# Editing a minibinder against a bacterial cupin domain

A tyrosine on one of the target's strands offers a binder both a backbone to pair with and an aromatic ring to lean against. The target is a bacterial cupin type-2 domain-containing protein, and the starting design is an 83-residue minibinder. All structures and binding effects described here are computed, and none has been measured.

Target sequence: MRIFTFMRPLYTYKSLAPEVKGRHMEALIVQLEVDPDKEISIHDGEEFIFVLDGIVALEIGDDKFELEPGDSVYYLSTTPHHIAAKKDKATILAVLYEG

Starting design: GPPVEVIYIRRQRNGGRPTPEEAFQAELLARALAALREPFAEDGGRGDEEAARRFDEAAEAFRDPERFAEAVRILRELVRRLQ

In silico complex, binder last:
């Protein structure tokens, strides 16, 4: 995975869980590659993925998505998930909201 | 616990009002683009005013449901230039 624009902005963000306050959010441009090892991620937080280019293969729990440019998804990162390019490369805008 | 789960948005522009999910998408994109813009707007010889302007243009376009395809195109071109 390559990141050619990386931001670590710190600001207060009100999440979909209204009792949570003072959380930090990062915005990233990420270039995804095919991931033959298919490493599963699990961590606290929320993630928003917006596809800019290429096709993204995303698995969240038992759900599988094939995301095209212009598609987006928002999910809790505590659900086991995996994201990679379906073929060659894909580019996403990622918003990571850590708990 | 909180009832938050997966929200999947396959956006299809039809010239109408955005759905609540599309409005949520637009808000997150605008905030993300504002954050991504800041290092490019810095003074001191490390700035890239064209990149900052392009992030601003994309953010403005994402706020208008009729300009979604334009906003995506602007952002894709910008990201390719920065590679």
């Amino acid at each position: 995975m390559r990141i050619f624009t990386f931001m670590r902005p710190l600001y207060t963000y009100k999440s979909l869980a209204p009792e949570v306050k003072g959380r930090h959010m990062e915005a990233l441009i990420v270039q995804l590659e095919v991931d033959p090892d298919k490493e599963i991620s699990i961590h606290d937080g929320e993630e928003f993925i917006f596809v800019l280019d290429g096709i993204v293969a995303l698995e969240i729990g038992d759900d599988k998505f094939e995301l095209e440019p212009g598609d987006s998804v928002y999910y809790l990162s505590t659900t086991p998930h995996h994201i990679a390019a379906k073929k060659d490369k894909a580019t996403i805008l990622a918003v990571l909201y850590e708990g | 616990g909180p009832p938050v789960e997966v929200i999947y948005i396959r956006r299809q522009r039809n010239g109408g009002r955005p759905t609540p999910e599309e409005a949520f998408q637009a808000e997150l994109l605008a905030r993300a683009l504002a954050a991504l813009r800041e290092p490019f707007a810095e003074d001191g010889g490390r700035g890239d005013e064209e990149a900052a302007r392009r992030f601003d243009e994309a953010a403005e376009a994402f706020r208008d449901p009729e300009r979604f395809a334009e906003a995506v195109r602007i952002l894709r071109e910008l990201v390719r230039r920065l590679q």

That tyrosine is target Y74. The binder's first strand pairs with it and with target S72, while helices 1 and 3 cover a hydrophobic face that includes target F48, F50, L52 and L93. Each mutant is made from, and compared with, the best design so far, called the baseline.

## 1. I9A and F24W

I9A in the strand and F24W in helix 1 are predicted to weaken binding. A9 keeps the backbone hydrogen bond to target S72 and W24 still meets target Y74, but the binder shifts and its A32 leaves target L93. Either size change could be responsible.

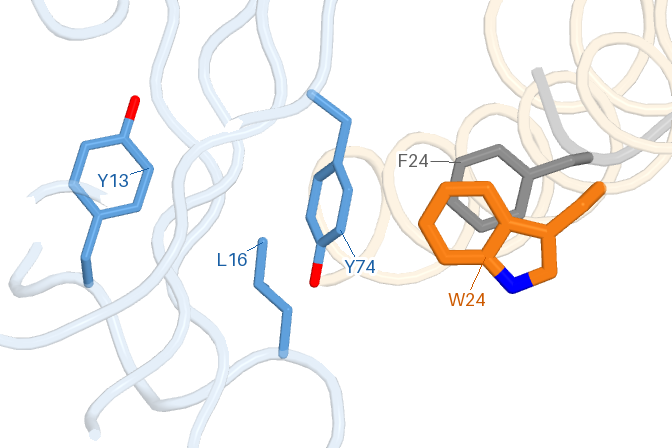
F24W, with the old side chain gray, the new one orange, and target Y13, L16 and Y74 blue. In every panel, a dashed line is a polar contact in that particular model; the text goes by what most predictions agree on, which may be fewer bonds.

## 2. I7L and A35R

With I7L in the strand and A35R in helix 1, predicted binding is improved. L7 keeps the backbone pairing with target Y74 but loses the packing against it. Where A35 only grazes the target, R35 lies along target M25 and hydrogen-bonds to its backbone. Binder Q83 also gains a hydrogen bond to target Q31. Arginine's reach plausibly helps, though its effect is not isolated. Both edits enter the baseline.

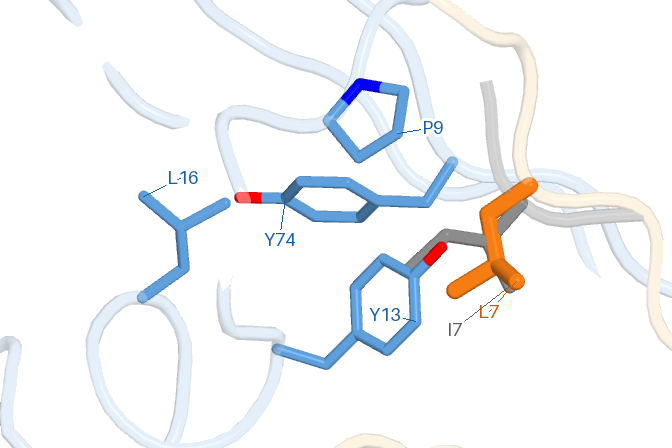
I7L beside target P9, Y13, L16 and Y74.

## 3. F68L and R76P

The helix 3 mutant F68L with R76P ranks far worse, and its placement on the target is uncertain. In the baseline, F68 rests on target F50 and G70, while R76 hydrogen-bonds to the target L52 backbone and forms a salt bridge with target D53. Proline cannot replace those polar contacts and may distort the helix.

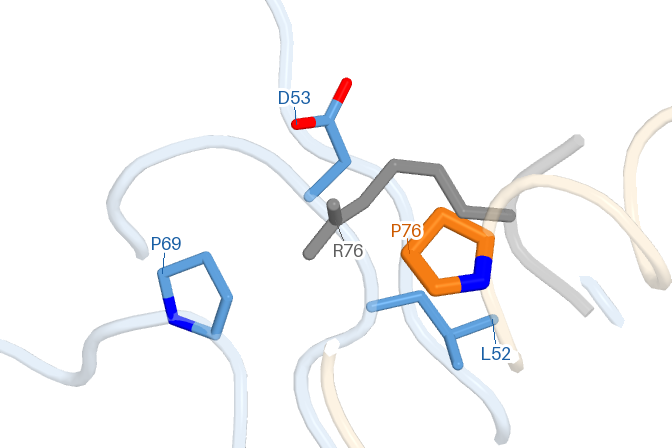
R76P near target L52, D53 and P69.

## 4. R10F and F24L

R10F, in the loop after the strand, and F24L together reduce predicted binding. F10 trades a salt bridge with target D71 for packing and a backbone bond at target S72, which binder I9 releases. L24 loses phenylalanine's contacts with target A17 and Y74. The binder shifts, and both the missing charge and the missing ring may matter.

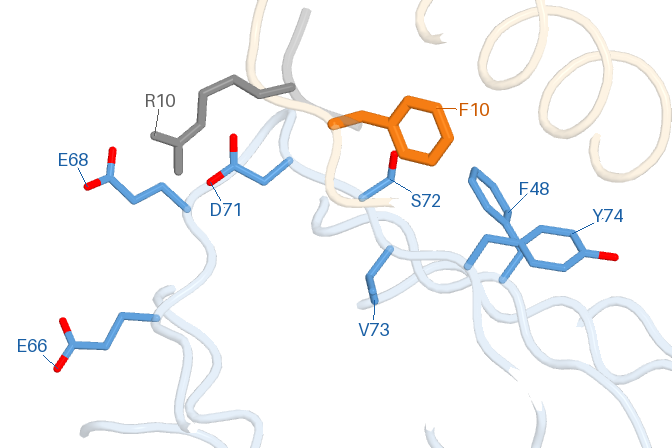
R10F among target E68, D71, S72 and Y74.

## 5. E21T and R76K

E21T in helix 1, paired with R76K, is computed to be unfavorable. Position 21 has no lasting target contact either way. K76 keeps the salt bridge to target D53 but drops the hydrogen bond to the target L52 backbone, and binder R80 loses its own bridge to D53. Arginine's branched head probably serves both partners better than lysine's amine.

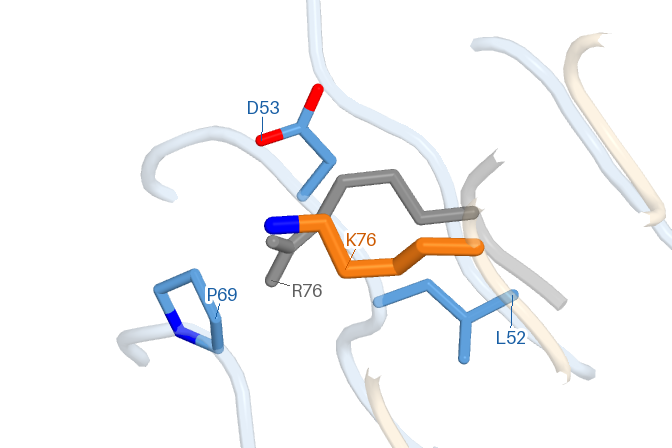
R76K beside target L52, D53 and P69.

## 6. P3L and A32V

P3L in the opening loop and A32V in helix 1 greatly reduce predicted binding. Position 3 stays free of the target. V32 adds target V95 to alanine's contact with target L93, but the binder moves, and its F24 and L28 come off target Y74. The branched side chain appears to wedge the helix out of place.

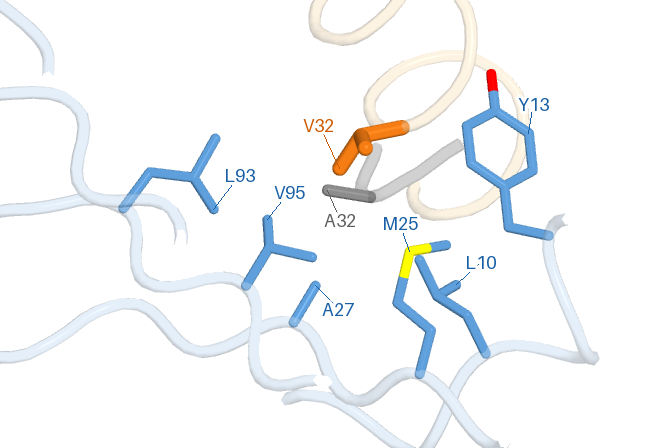
A32V facing target A27, L93 and V95.

## 7. L28Q and L33V

The mutant carrying L28Q and L33V, both in helix 1, is predicted to bind better. Q28 stays against target F48, gives up target Y74, and replaces packing on target Y97 with a hydrogen bond. A neutral amide seems well suited to sit beside that tyrosine. V33 loses only a faint touch on target L93. As the pose adjusts, binder I9 and Q25 settle against target S72, although binder F62 leaves target F50. The edits share the credit, and both are carried forward.

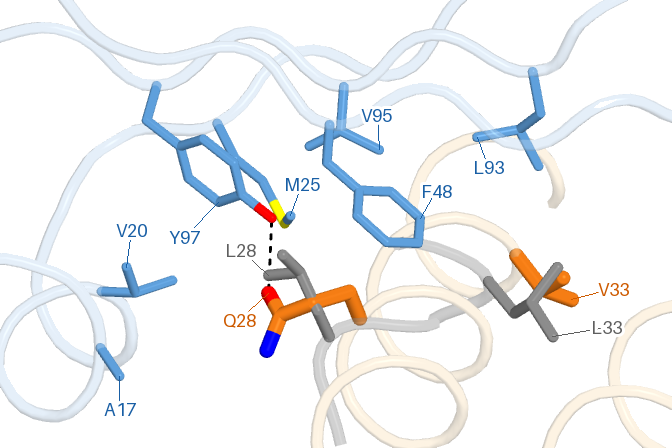
L28Q and L33V with target F48, L93, V95 and Y97.

## 8. L7Q and Q25I

L7Q with Q25I in helix 1 ranks far worse. Q7 preserves leucine's contacts with target Y74. Q25 lies against target F48 and F50 while hydrogen-bonding to target S72 and the G70 backbone, whereas I25 retains only F48 in a shifted pose. Losing this polar anchor is the likelier cause.

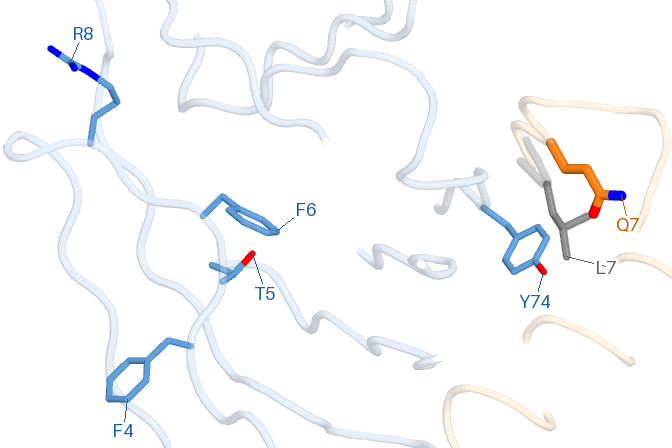
L7Q near target F4, F6, R8 and Y74.

## 9. Y8A and R76K

Y8A in the strand, combined with R76K, is computed to be strongly unfavorable, and no reliable pose emerges. Alanine removes a ring that spans target F65, L67, D71 and V73. R76K accompanies a milder loss in mutant 5, which points toward Y8A here, although the baselines differ.

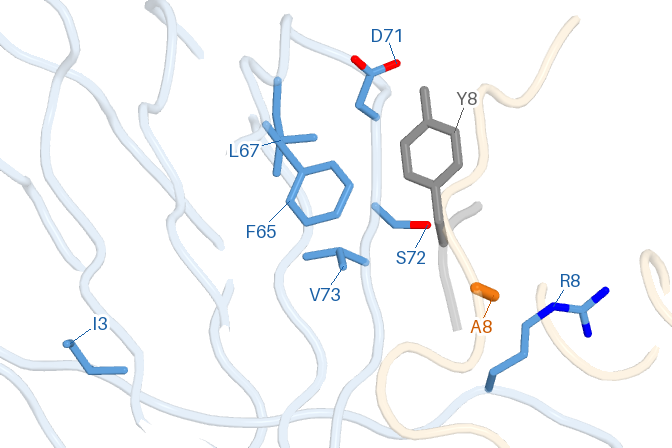
Y8A over target F65, L67, D71 and V73.

## 10. V4W and R31V

Predicted binding is essentially unchanged by V4W in the opening loop and R31V in helix 1. The binder shifts, W4 reaches target T79 where valine has no regular partner, and V31 maintains arginine's contact with target M25. The added peripheral packing seems to offer little, and the baseline stays.

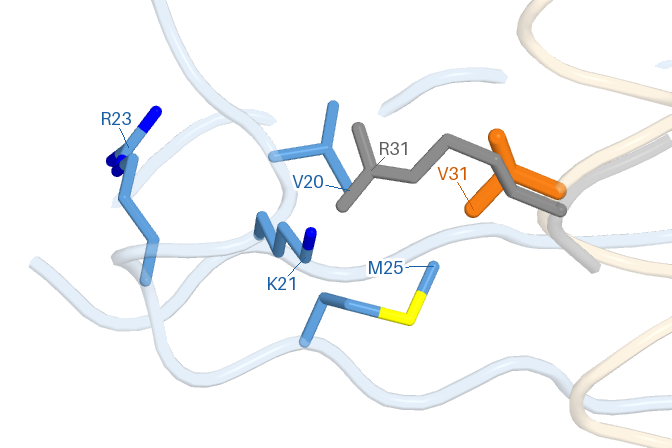
R31V beside target V20, K21, R23 and M25.

## 11. F24L and F68Y

F24L and F68Y are predicted to weaken binding sharply. L24 no longer reaches target F48 or Y74, and Y68 leaves target F50. The binder moves, and its R10 loses a salt bridge to target E68. Leucine may be too short and tyrosine's hydroxyl awkward on this hydrophobic patch, but their effects cannot be separated.

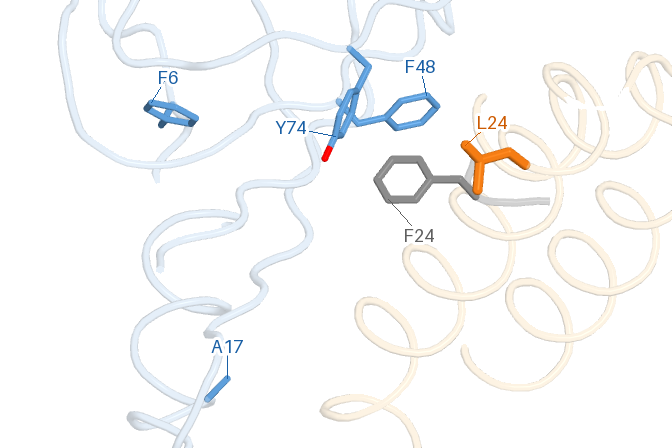
F24L near target A17, F48 and Y74.

## 12. Q28E and R80I

Q28E, together with R80I in helix 3, ranks far worse. E28 loses the packing on target F48 and the hydrogen bond to target Y97, while I80 gives up only a marginal contact with target D53. Binder F24 and Q25 slip off target Y74 and F48, respectively. A charged carboxylate probably tolerates these aromatic surroundings less well than an amide.

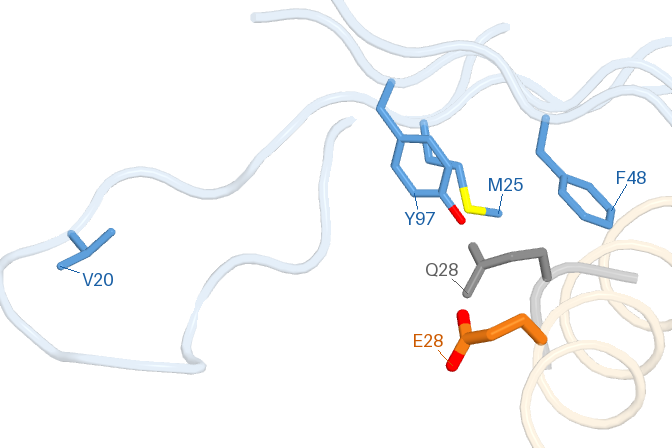
Q28E among target V20, M25, F48 and Y97.

## 13. P3V and A32I

With P3V and A32I, predicted binding is greatly reduced. Position 3 again has no stable partner. I32 meets target F48 instead of target L93, and the displaced binder loses packing at target S72 and Y74. As with valine, the inference is that position 32 has little spare room.

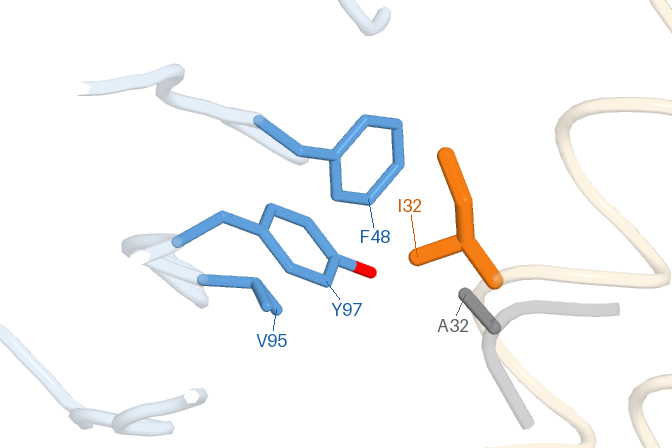
A32I with target F48, V95 and Y97, the old binder laid onto the new pose.

## 14. I9H and Q12Y

The mutant with I9H and the loop edit Q12Y is predicted to bind far worse, and it cannot be placed with confidence. In the baseline, I9 both pairs with and rests against target S72, while Q12 has no consistent contact. A disturbed strand is plausible, but the contacts cannot establish it.

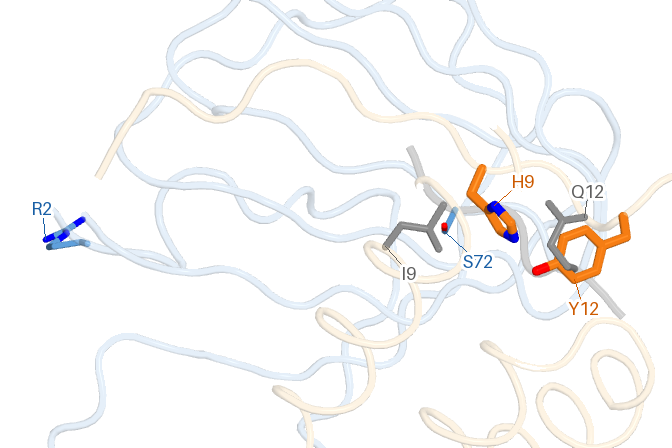
I9H and Q12Y near target R2 and S72.

## 15. R10N and R31M

R10N with R31M ranks worse. N10 still touches target D71 but lacks the charge for arginine's salt bridges to target E68 and D71. M31 only brushes target M25 and Y97. A new hydrogen bond from binder Y8 to target D71 apparently fails to compensate.

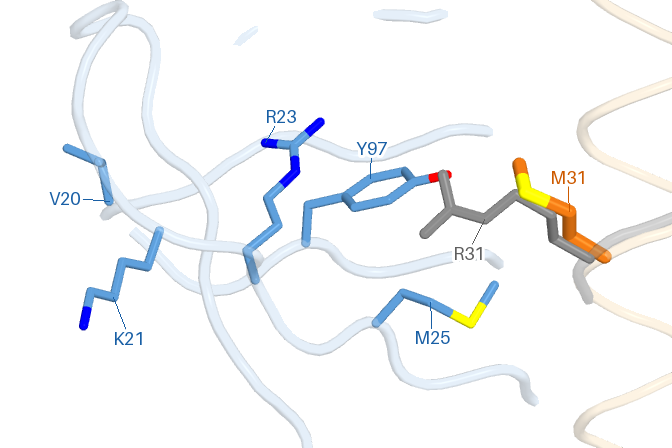
R31M beside target V20, M25 and Y97.

## 16. P3L and R35L

P3L and R35L leave predicted binding about the same, so neither is kept. L35 exchanges the hydrogen bond to the target M25 backbone for broader packing across target M25, E26 and A27, seemingly an even trade. L3 remains unengaged, and its tolerance here further implicates A32V in mutant 6.

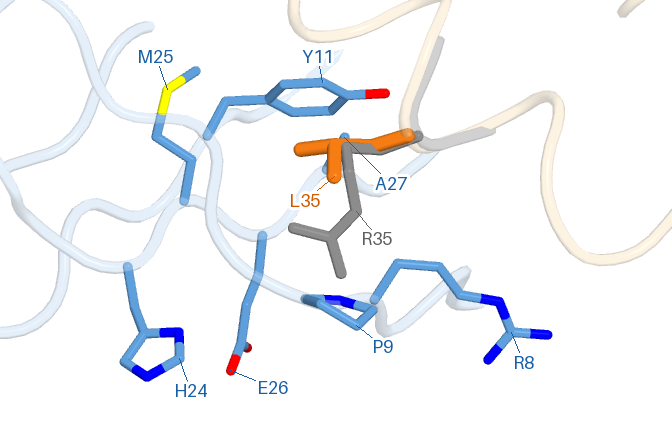
R35L alongside target M25, E26 and A27.

## 17. V6Y and L36V

V6Y in the strand and L36V in helix 1 are computed to be roughly neutral. Y6 keeps target I60 and F65, adds target Y75 and hydrogen-bonds to target D63. The shorter V36 loses target L93, and binder L7 and Y8 shed some packing. Gains and losses may cancel, and the baseline stays.

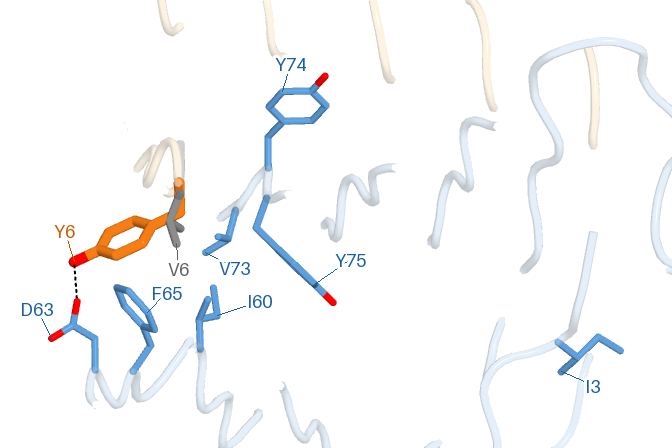
V6Y among target I60, D63, F65 and Y75.

## 18. E5V and R10W

The loop edits E5V and R10W are predicted to weaken binding greatly, leaving no dependable pose. E5 only skims the target around Y74 and T79, whereas R10 bridges target E68 and D71. Losing that positive charge is the likelier explanation, consistent with the other edits at position 10.

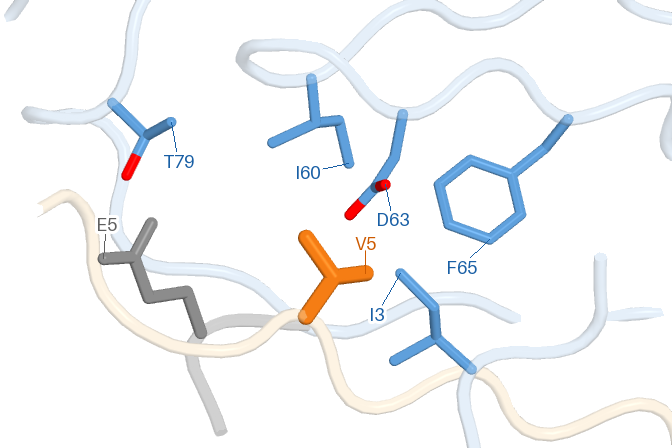
E5V near target I60, D63, F65 and T79, the mutant laid onto the baseline's pose.

## The final design and what the target wants

Mutant 7 is the best design overall. It carries I7L, L28Q, L33V and A35R and is predicted to bind far better than the start, with a confidently modelled interface.

Final sequence: GPPVEVLYIRRQRNGGRPTPEEAFQAEQLARAVARLREPFAEDGGRGDEEAARRFDEAAEAFRDPERFAEAVRILRELVRRLQ

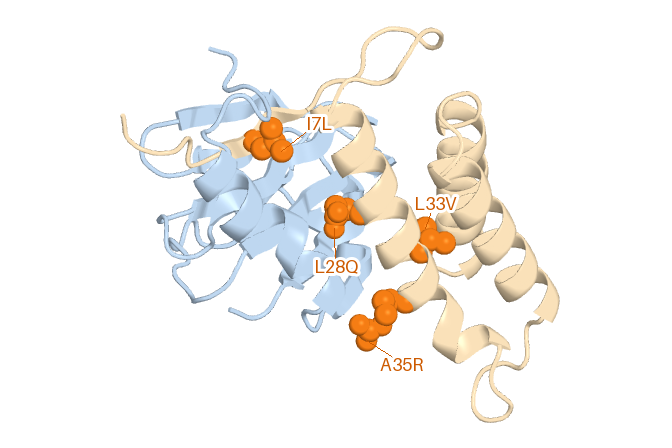
The final complex, with the target pale blue, the binder pale orange and side chains that differ from the start as orange spheres.

The predictions favor a binder strand that pairs with target Y74 and S72 through positions 7 and 9. They also favor an aromatic ring at 8 over target F65 and L67, and arginine at 10 facing target E68 and D71.

In helix 1, they favor phenylalanine at 24, hydrogen-bonding glutamines at 25 and 28, and a small alanine at 32 against target L93. Either arginine or leucine at 35 can reach target M25. In helix 3, they favor phenylalanine at 68 on target F50 and arginine at 76 for target L52 and D53.

Because the edits come in pairs, these preferences are inferences. Binder positions 3, 4, 6, 31 and 36 appear to allow some variation. The changes to avoid are bulk at 32, negative charge at 28, proline in helix 3, and loss of the rings, amides and positive charges that carry the modelled interface.